Interviewer: The site on this cysteine methyltransferase from the Terrabacteria group mixes small hydrophobic side chains with glutamates and the exposed backbone of an N-terminal loop. A binder has to cover the greasy parts while giving the polar groups something in place of water.

The target sequence is: MRNTPDFEEAVLEVLDGLPEGEVISYGELAAAAGYRGAARAVGNLLRATVRPAPWWRVIRADGRLAAPDSGRQAKKLREEGVAVEGDRVVLR

The starting 92-residue minibinder is: SEFFRKYKVSRVDQFFLQFVMRRIIKPPSAFEILAPMQLDSKEEVKRIAEIGKKYLTEELRRNGLDKKWKIEAKLDLEKKVVTIIARRLPPQ

Predicted complex (target, then binder):
């Protein structure tokens, strides 16, 4: 019996392994889950999934938060000690 | 981690290898766990195969799992895919 995780399982498990206070880009998450180049599909998955996931830790490659809920995302990130200025994560 | 610094493992590859280790810690009901990852080049496929085996084997020892699991890697150089395989060992 062999097990290979499907797209949703792989993406959510990589994301669940991310420590509080850390962020990952959509492209990085896709690649780490084994699906290099599937950043858009990761975004679609995170918007559609009913499984609990720390979605607020996923940001754009340039450090910007996801529209349209960037305010909600920023609040969650700040609660975890991530510095956010405007709609952008500030690198330390 | 010192391992990832020593072998200059990219952030994305670190997330991938940690994801594989998390699947071994809480394994599916399977004899083999497979985790494929597409990389940018044949050279990276070969490199990650060796680094991944080394990292995961060391992590198995640290977690007392080295007598229960063996790490293998299969390379598809044409598709630029490495598949990390964790195989259950027979009981001793």
């Amino acid at each position: 019996m062999r097990n290979t995780p499907d797209f949703e399982e792989a993406v959510l498990e990589v994301l669940d392994g991310l420590p509080e206070g850390e962020v990952i880009s959509y492209g990085e998450l896709a690649a780490a889950a084994g699906y290099r180049g599937a950043a858009r599909a990761v975004g679609n998955l995170l918007r559609a999934t009913v499984r609990p996931a720390p979605w607020w830790r996923v940001i754009r490659a340039d450090g910007r938060l996801a529209a349209p809920d960037s305010g909600r995302q920023a609040k969650k990130l700040r609660e975890e000690g991530v510095a956010v200025e405007g709609d952008r994560v500030v690198l330390r | 981690s010192e391992f990832f610094r020593k072998y200059k493992v990219s952030r994305v590859d670190q997330f991938f290898l940690q994801f594989v280790m998390r699947r071994i810690i809480k394994p599916p009901s399977a004899f083999e766990i497979l985790a494929p990852m597409q990389l940018d080049s044949k050279e990276e496929v070969k490199r990650i195969a060796e680094i991944g085996k080394k990292y995961l084997t060391e992590e198995l020892r640290r977690n007392g799992l080295d007598k229960k699991w063996k790490i293998e890697a299969k390379l598809d150089l044409e598709k630029k895919v490495v598949t990390i395989i964790a195989r259950r060992l027979p009981p001793q």

How are its variants compared?

Designer: Every structure and outcome here is predicted, not measured. Each round makes substitutions in the template, the best binder so far, and a variant that ranks higher replaces it.

Interviewer: Sort R11H into one of three bins: stronger binder, weaker binder, or no change.

Designer: A much weaker binder, by prediction. R11, on the binder's second helix, forms a salt bridge with target E28 and a hydrogen bond to the backbone of target V23. With histidine, no reliable complex emerges, probably because it is shorter and mostly uncharged.

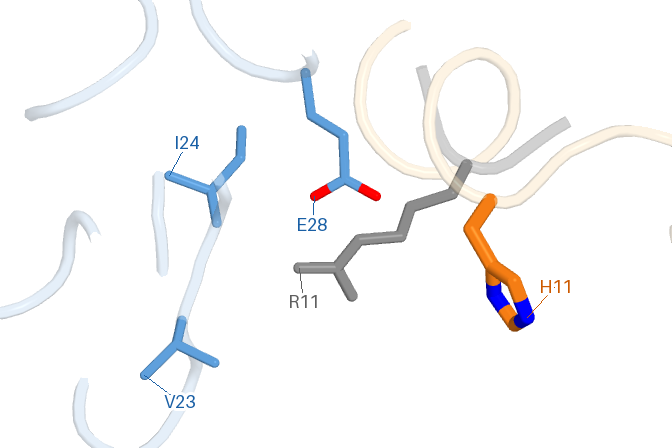
R11H beside target V23, I24 and E28, with the old side chain gray, the new one orange and target residues blue. Each close-up shows one of several predicted models, with close polar atoms joined by dashes; the discussion ignores those that don't recur across predictions.

Interviewer: How does F16I change affinity for the target?

Designer: It is predicted to lower it sharply. F16, on the same helix, rests against target A32, and the variant has no convincing placement. Isoleucine may lack the reach to cover so small a residue.

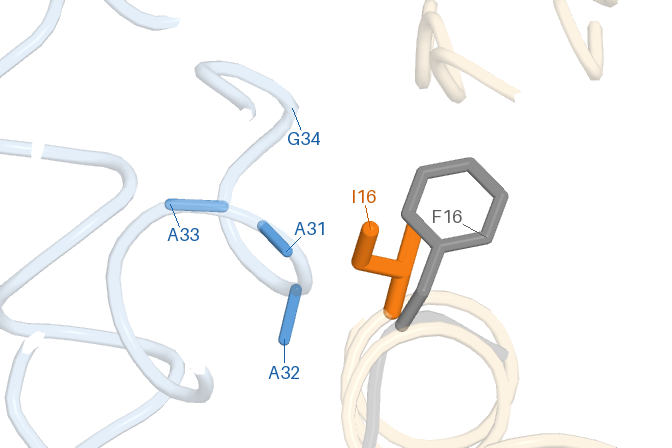
F16I overlaid on the earlier pose, near target A31, A32, A33 and G34.

Interviewer: Would R23Y with F31D be a stronger or a weaker candidate?

Designer: Stronger, the prediction says, and it becomes the template. Binder Y23 gives up arginine's salt bridges with target E9 and E13, but hydrogen-bonds to target N3 and E9 and lies against P5. Binder R22 and K26 now pair with target E13. In the binder's loop, D31 keeps a backbone bond to target M1 and adds another hydrogen bond there. Either substitution could be responsible.

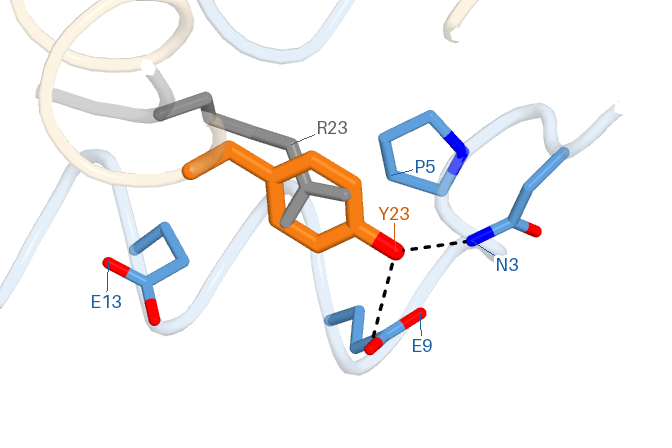
R23Y among target N3, P5, E9 and E13.

Interviewer: Which bin takes F19I with Y23V?

Designer: Far weaker, as modelled. Binder F19 spans target P5, A10, E13 and V14, with Y23 alongside. The variant docks without confidence, perhaps because two smaller, branched side chains cannot fill the space of two rings.

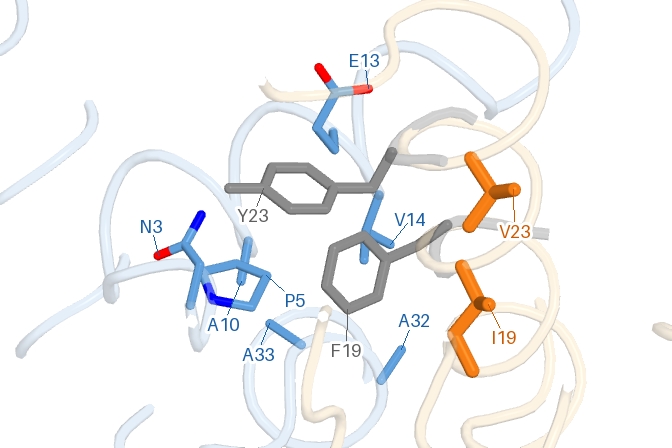
F19I and Y23V overlaid on the earlier pose, near target N3, P5, A10, E13 and V14.

Interviewer: What do R11K and L34K do to affinity?

Designer: Predicted affinity falls steeply, leaving no dependable arrangement. Lysine keeps the charge at binder position 11 but loses arginine's forked hydrogen-bonding group. L34, on the binder's first strand, lies against target R2, where lysine could be repelled. The two effects can't be separated.

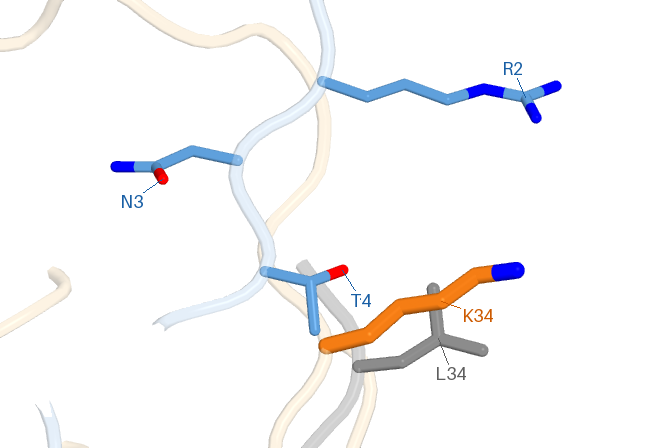
L34K beside target R2, N3 and T4.

Interviewer: Is R11F with Y23R a stronger or a weaker candidate?

Designer: Much weaker in the prediction, with its placement uncertain. Phenylalanine cannot replace R11's polar bonds to target V23 and E28. The starting binder accommodates R23, so R11F is the likelier cause, though this round doesn't isolate it.

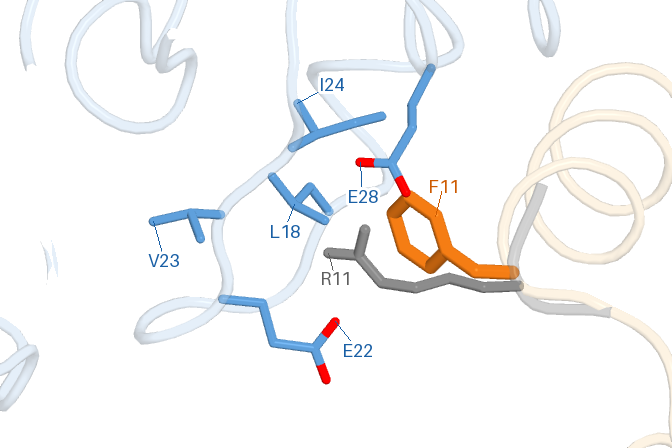
R11F overlaid on the earlier pose, near target E22, V23, I24 and E28.

Interviewer: Where would you sort F19W with Y23K?

Designer: With the much weaker predicted binders, and it has no trustworthy pose. Tryptophan may be too bulky for F19's place by target A10 and V14, while lysine removes the ring that covers target P5.

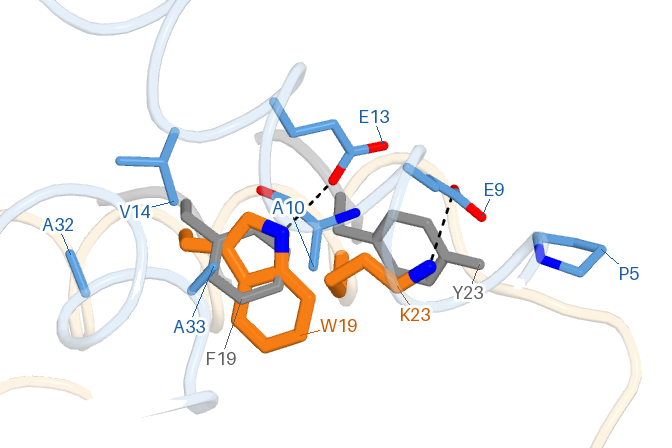
F19W and Y23K near target P5, E9, A10, E13 and V14.

Interviewer: How does affinity respond to V12Y with F19Y?

Designer: It is expected to drop a long way. Binder V12 nestles against target E28, A31 and A32, where tyrosine may not fit, and Y19 would bring a hydroxyl into a largely nonpolar patch. Both are inferences, since the variant finds no clear position.

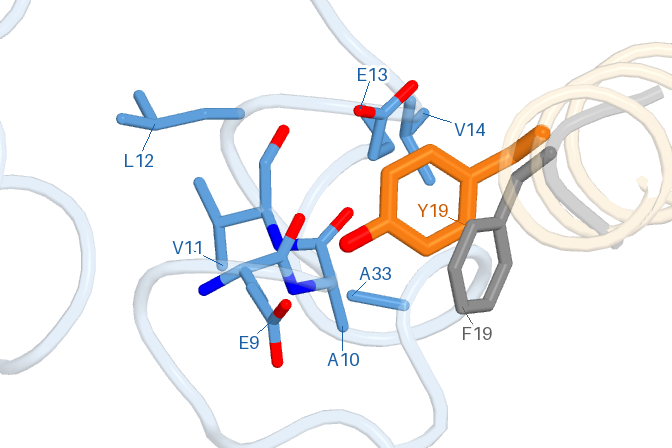
F19Y overlaid on the earlier pose, near target A10, E13, V14 and A33.

Interviewer: Would P27S make a stronger or a weaker candidate?

Designer: Far stronger, by prediction, and it is carried forward. P27, in the binder's loop, makes no lasting contact, and serine only grazes target N3, which hardly explains the gain. Removing proline may let the backbone settle differently. Farther along, binder M37 and Q38 gain packing and a backbone hydrogen bond, respectively, with target G34, and binder D40 leans on target R36.

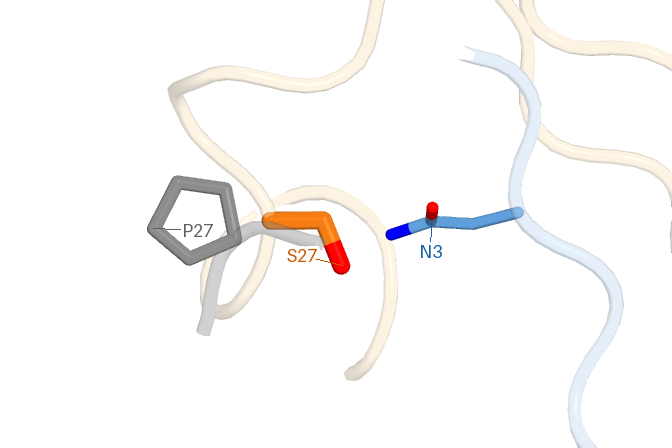
P27S beside target N3.

Interviewer: Stronger, weaker or unchanged for V12I with E32Q?

Designer: Much weaker, as computed. Binder I12 touches the same residues as valine. On the binder's strand, Q32 keeps the backbone bonds to target M1 and N3, but the salt bridge with target R2 becomes a hydrogen bond. Lost charge is a plausible cause, though isoleucine's bulk may contribute.

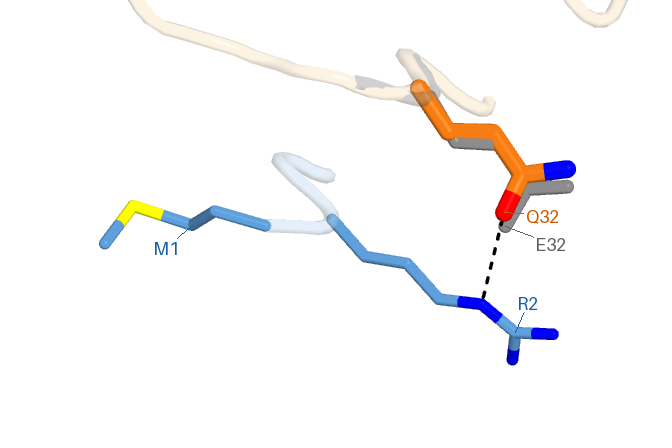
E32Q beside target M1 and R2.

Interviewer: How does K26H change affinity?

Designer: It lowers predicted affinity. K26, at the end of the binder's second helix, forms a salt bridge with target E13. Histidine offers only a hydrogen bond, so this glutamate appears to prefer a charged partner.

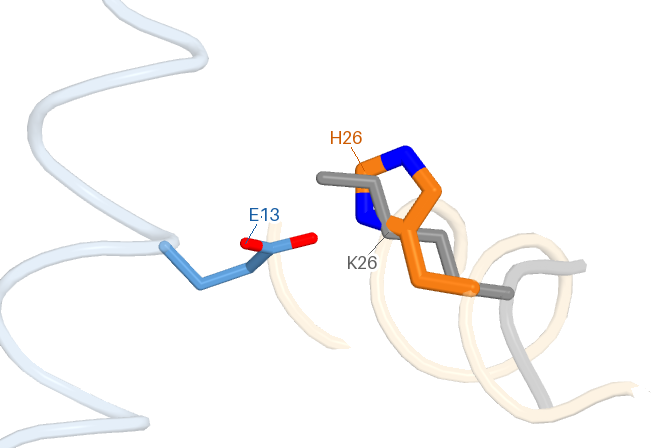
K26H beside target E13.

Interviewer: Is A30I with E32Q the stronger or the weaker candidate?

Designer: Weaker by a wide predicted margin. I30, in the binder's loop, adds contact with target M1, but binder Q32 loses both the salt bridge to target R2 and the backbone bond to M1. Suspicion again falls on E32Q, without proof.

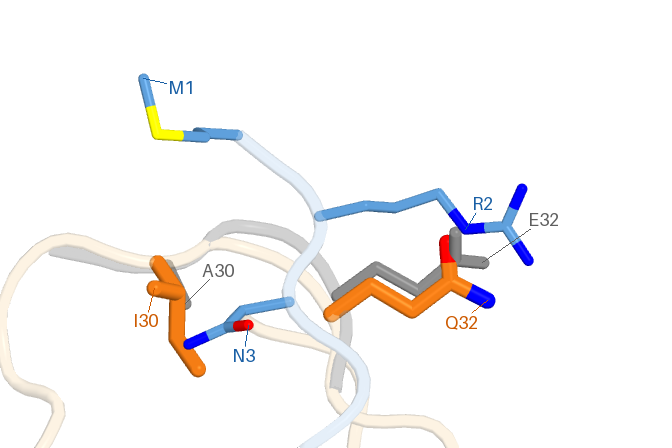
E32Q and A30I along target M1, R2 and N3.

Interviewer: Which bin fits R11L with Q38T?

Designer: Far weaker, according to the prediction. Leucine loses R11's hold on target V23 and E28. Binder T38 makes its backbone hydrogen bond with target R36 instead of G34. Either change could matter.

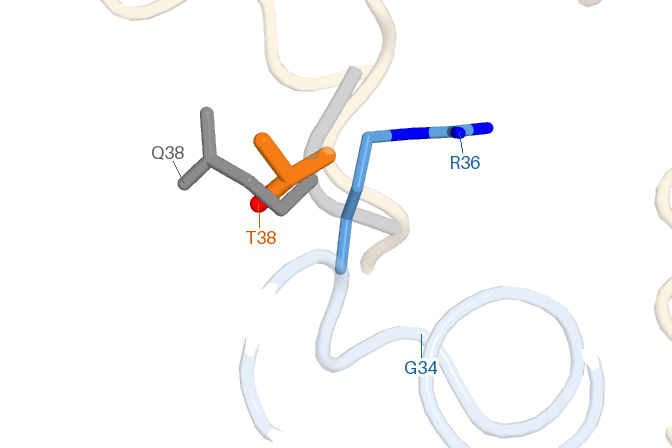
Q38T beside target G34 and R36.

Interviewer: What happens to affinity with F15D and D31E?

Designer: It is modelled to fall heavily, with no credible complex. Binder F15 covers target L18 and I24, where burying a carboxylate is probably costly. The longer E31 might also disturb the bonds to target M1.

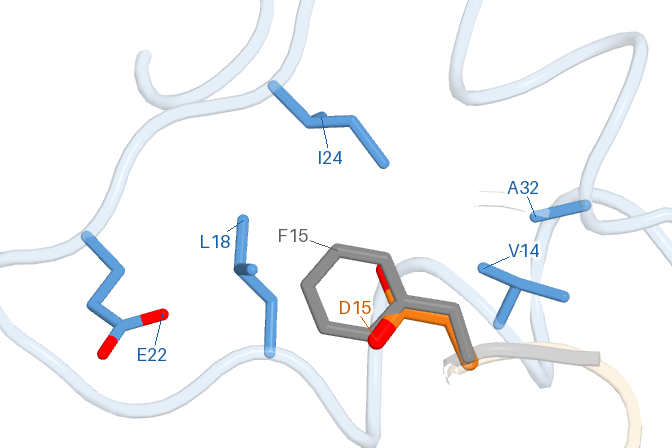
F15D overlaid on the earlier pose, near target V14, L18, I24 and A32.

Interviewer: Would I33E with L39W be stronger or weaker?

Designer: Much weaker, the prediction suggests, and it can't be placed reliably. Binder I33 only brushes target N3, as binder L39 does target R36, so the contacts don't explain it. The binder's own fold may suffer.

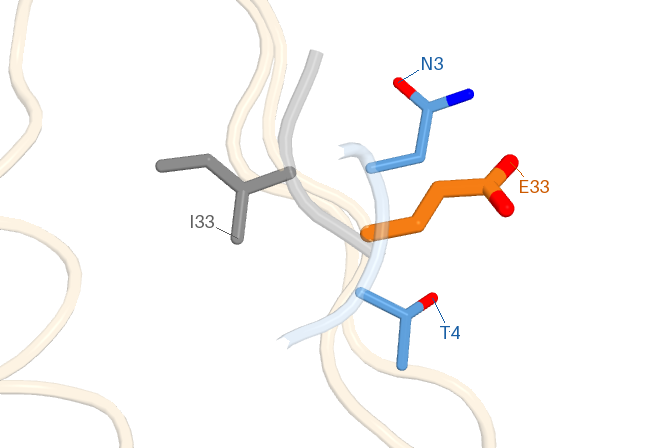
I33E beside target N3 and T4.

Interviewer: How would you sort V12H with L39M?

Designer: As a far weaker predicted binder, lacking a settled pose. Histidine may crowd target E28, A31 and A32, where valine fits. Binder position 39 is peripheral, but I can't rule it out.

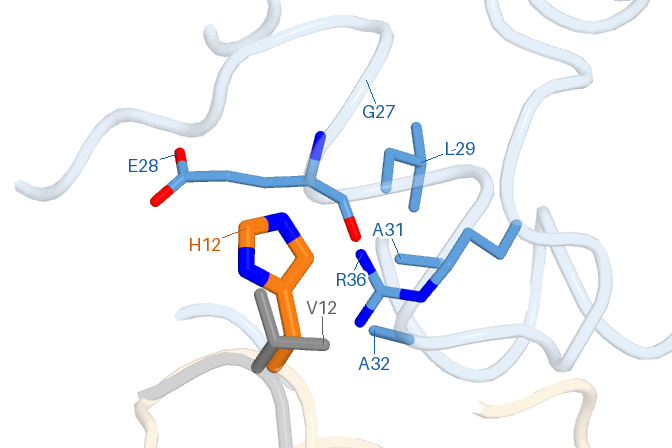
V12H overlaid on the earlier pose, near target E28, A31 and A32.

Interviewer: How do R22I and E32Q affect affinity?

Designer: They greatly reduce it in the prediction, and the docking becomes doubtful. The pair removes the charges behind two salt bridges, binder R22 to target E13 and binder E32 to target R2. Each loss may contribute.

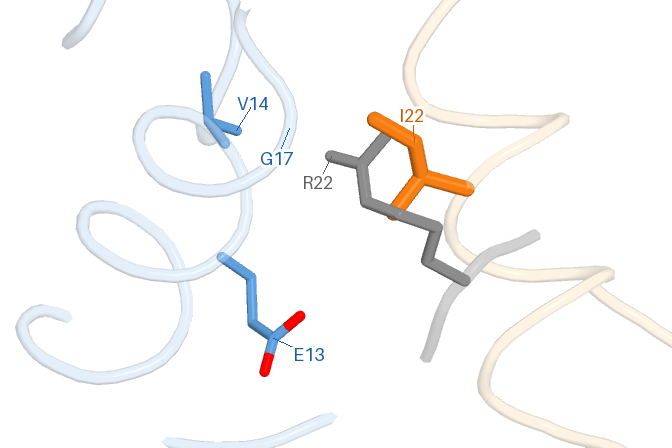
R22I near target E13, V14 and G17.

Interviewer: Would F15L with A35V be a stronger or a weaker candidate?

Designer: Stronger, as predicted, so both join the template. Binder L15 sits against target A32, whereas phenylalanine covers target L18 and I24. Binder V35 reaches target P5, which alanine doesn't, and neighboring L34 gains a backbone hydrogen bond to target T4. Better nonpolar fit is plausible, but neither substitution is seen alone.

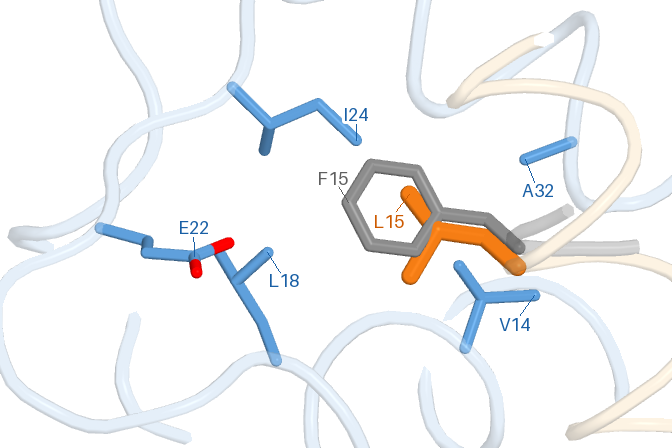
F15L among target V14, L18, I24 and A32.

Interviewer: Which design ranks highest overall?

Designer: The one carrying F15L, R23Y, P27S, F31D and A35V. It ranks far above the start, with a confidently predicted interface.

Its sequence is: SEFFRKYKVSRVDQLFLQFVMRYIIKSPSADEILVPMQLDSKEEVKRIAEIGKKYLTEELRRNGLDKKWKIEAKLDLEKKVVTIIARRLPPQ

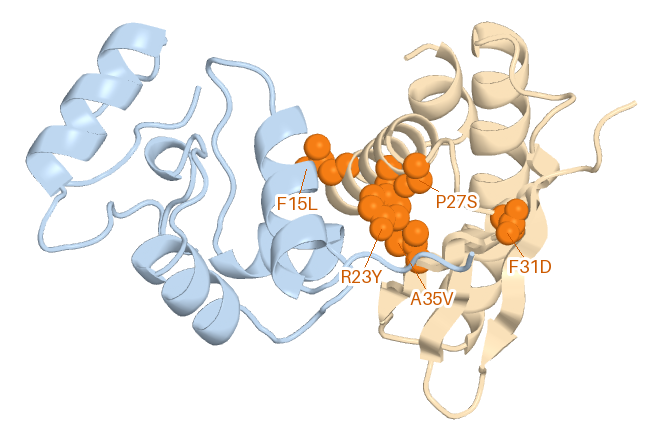
The final complex, with the target pale blue, the binder pale orange and side chains that differ from the start as orange spheres.

Interviewer: What does this target want from a binder?

Designer: On the binder's helix, the predictions favor a nonpolar face: compact V12, leucine at 15, and phenylalanines at 16 and 19, with Y23 over target P5. They favor positive charges around it, with R11 meeting target E22, E28 and the V23 backbone, and R22 and K26 meeting target E13.

Beyond the helix, they favor serine over proline at binder position 27, and backbone pairing from D31, E32 and L34 to the target's N-terminus and from Q38 to target G34. Binder V35 adds packing, while acidic E32 and D40 pair with target R2 and R36.

The clearest things to avoid in the binder are histidine at 11 or 26 and isoleucine at 16. Paired substitutions also argue, less directly, against other replacements for R11, enlarging V12, putting an acid at 15, altering F19, or neutralizing R22 or E32.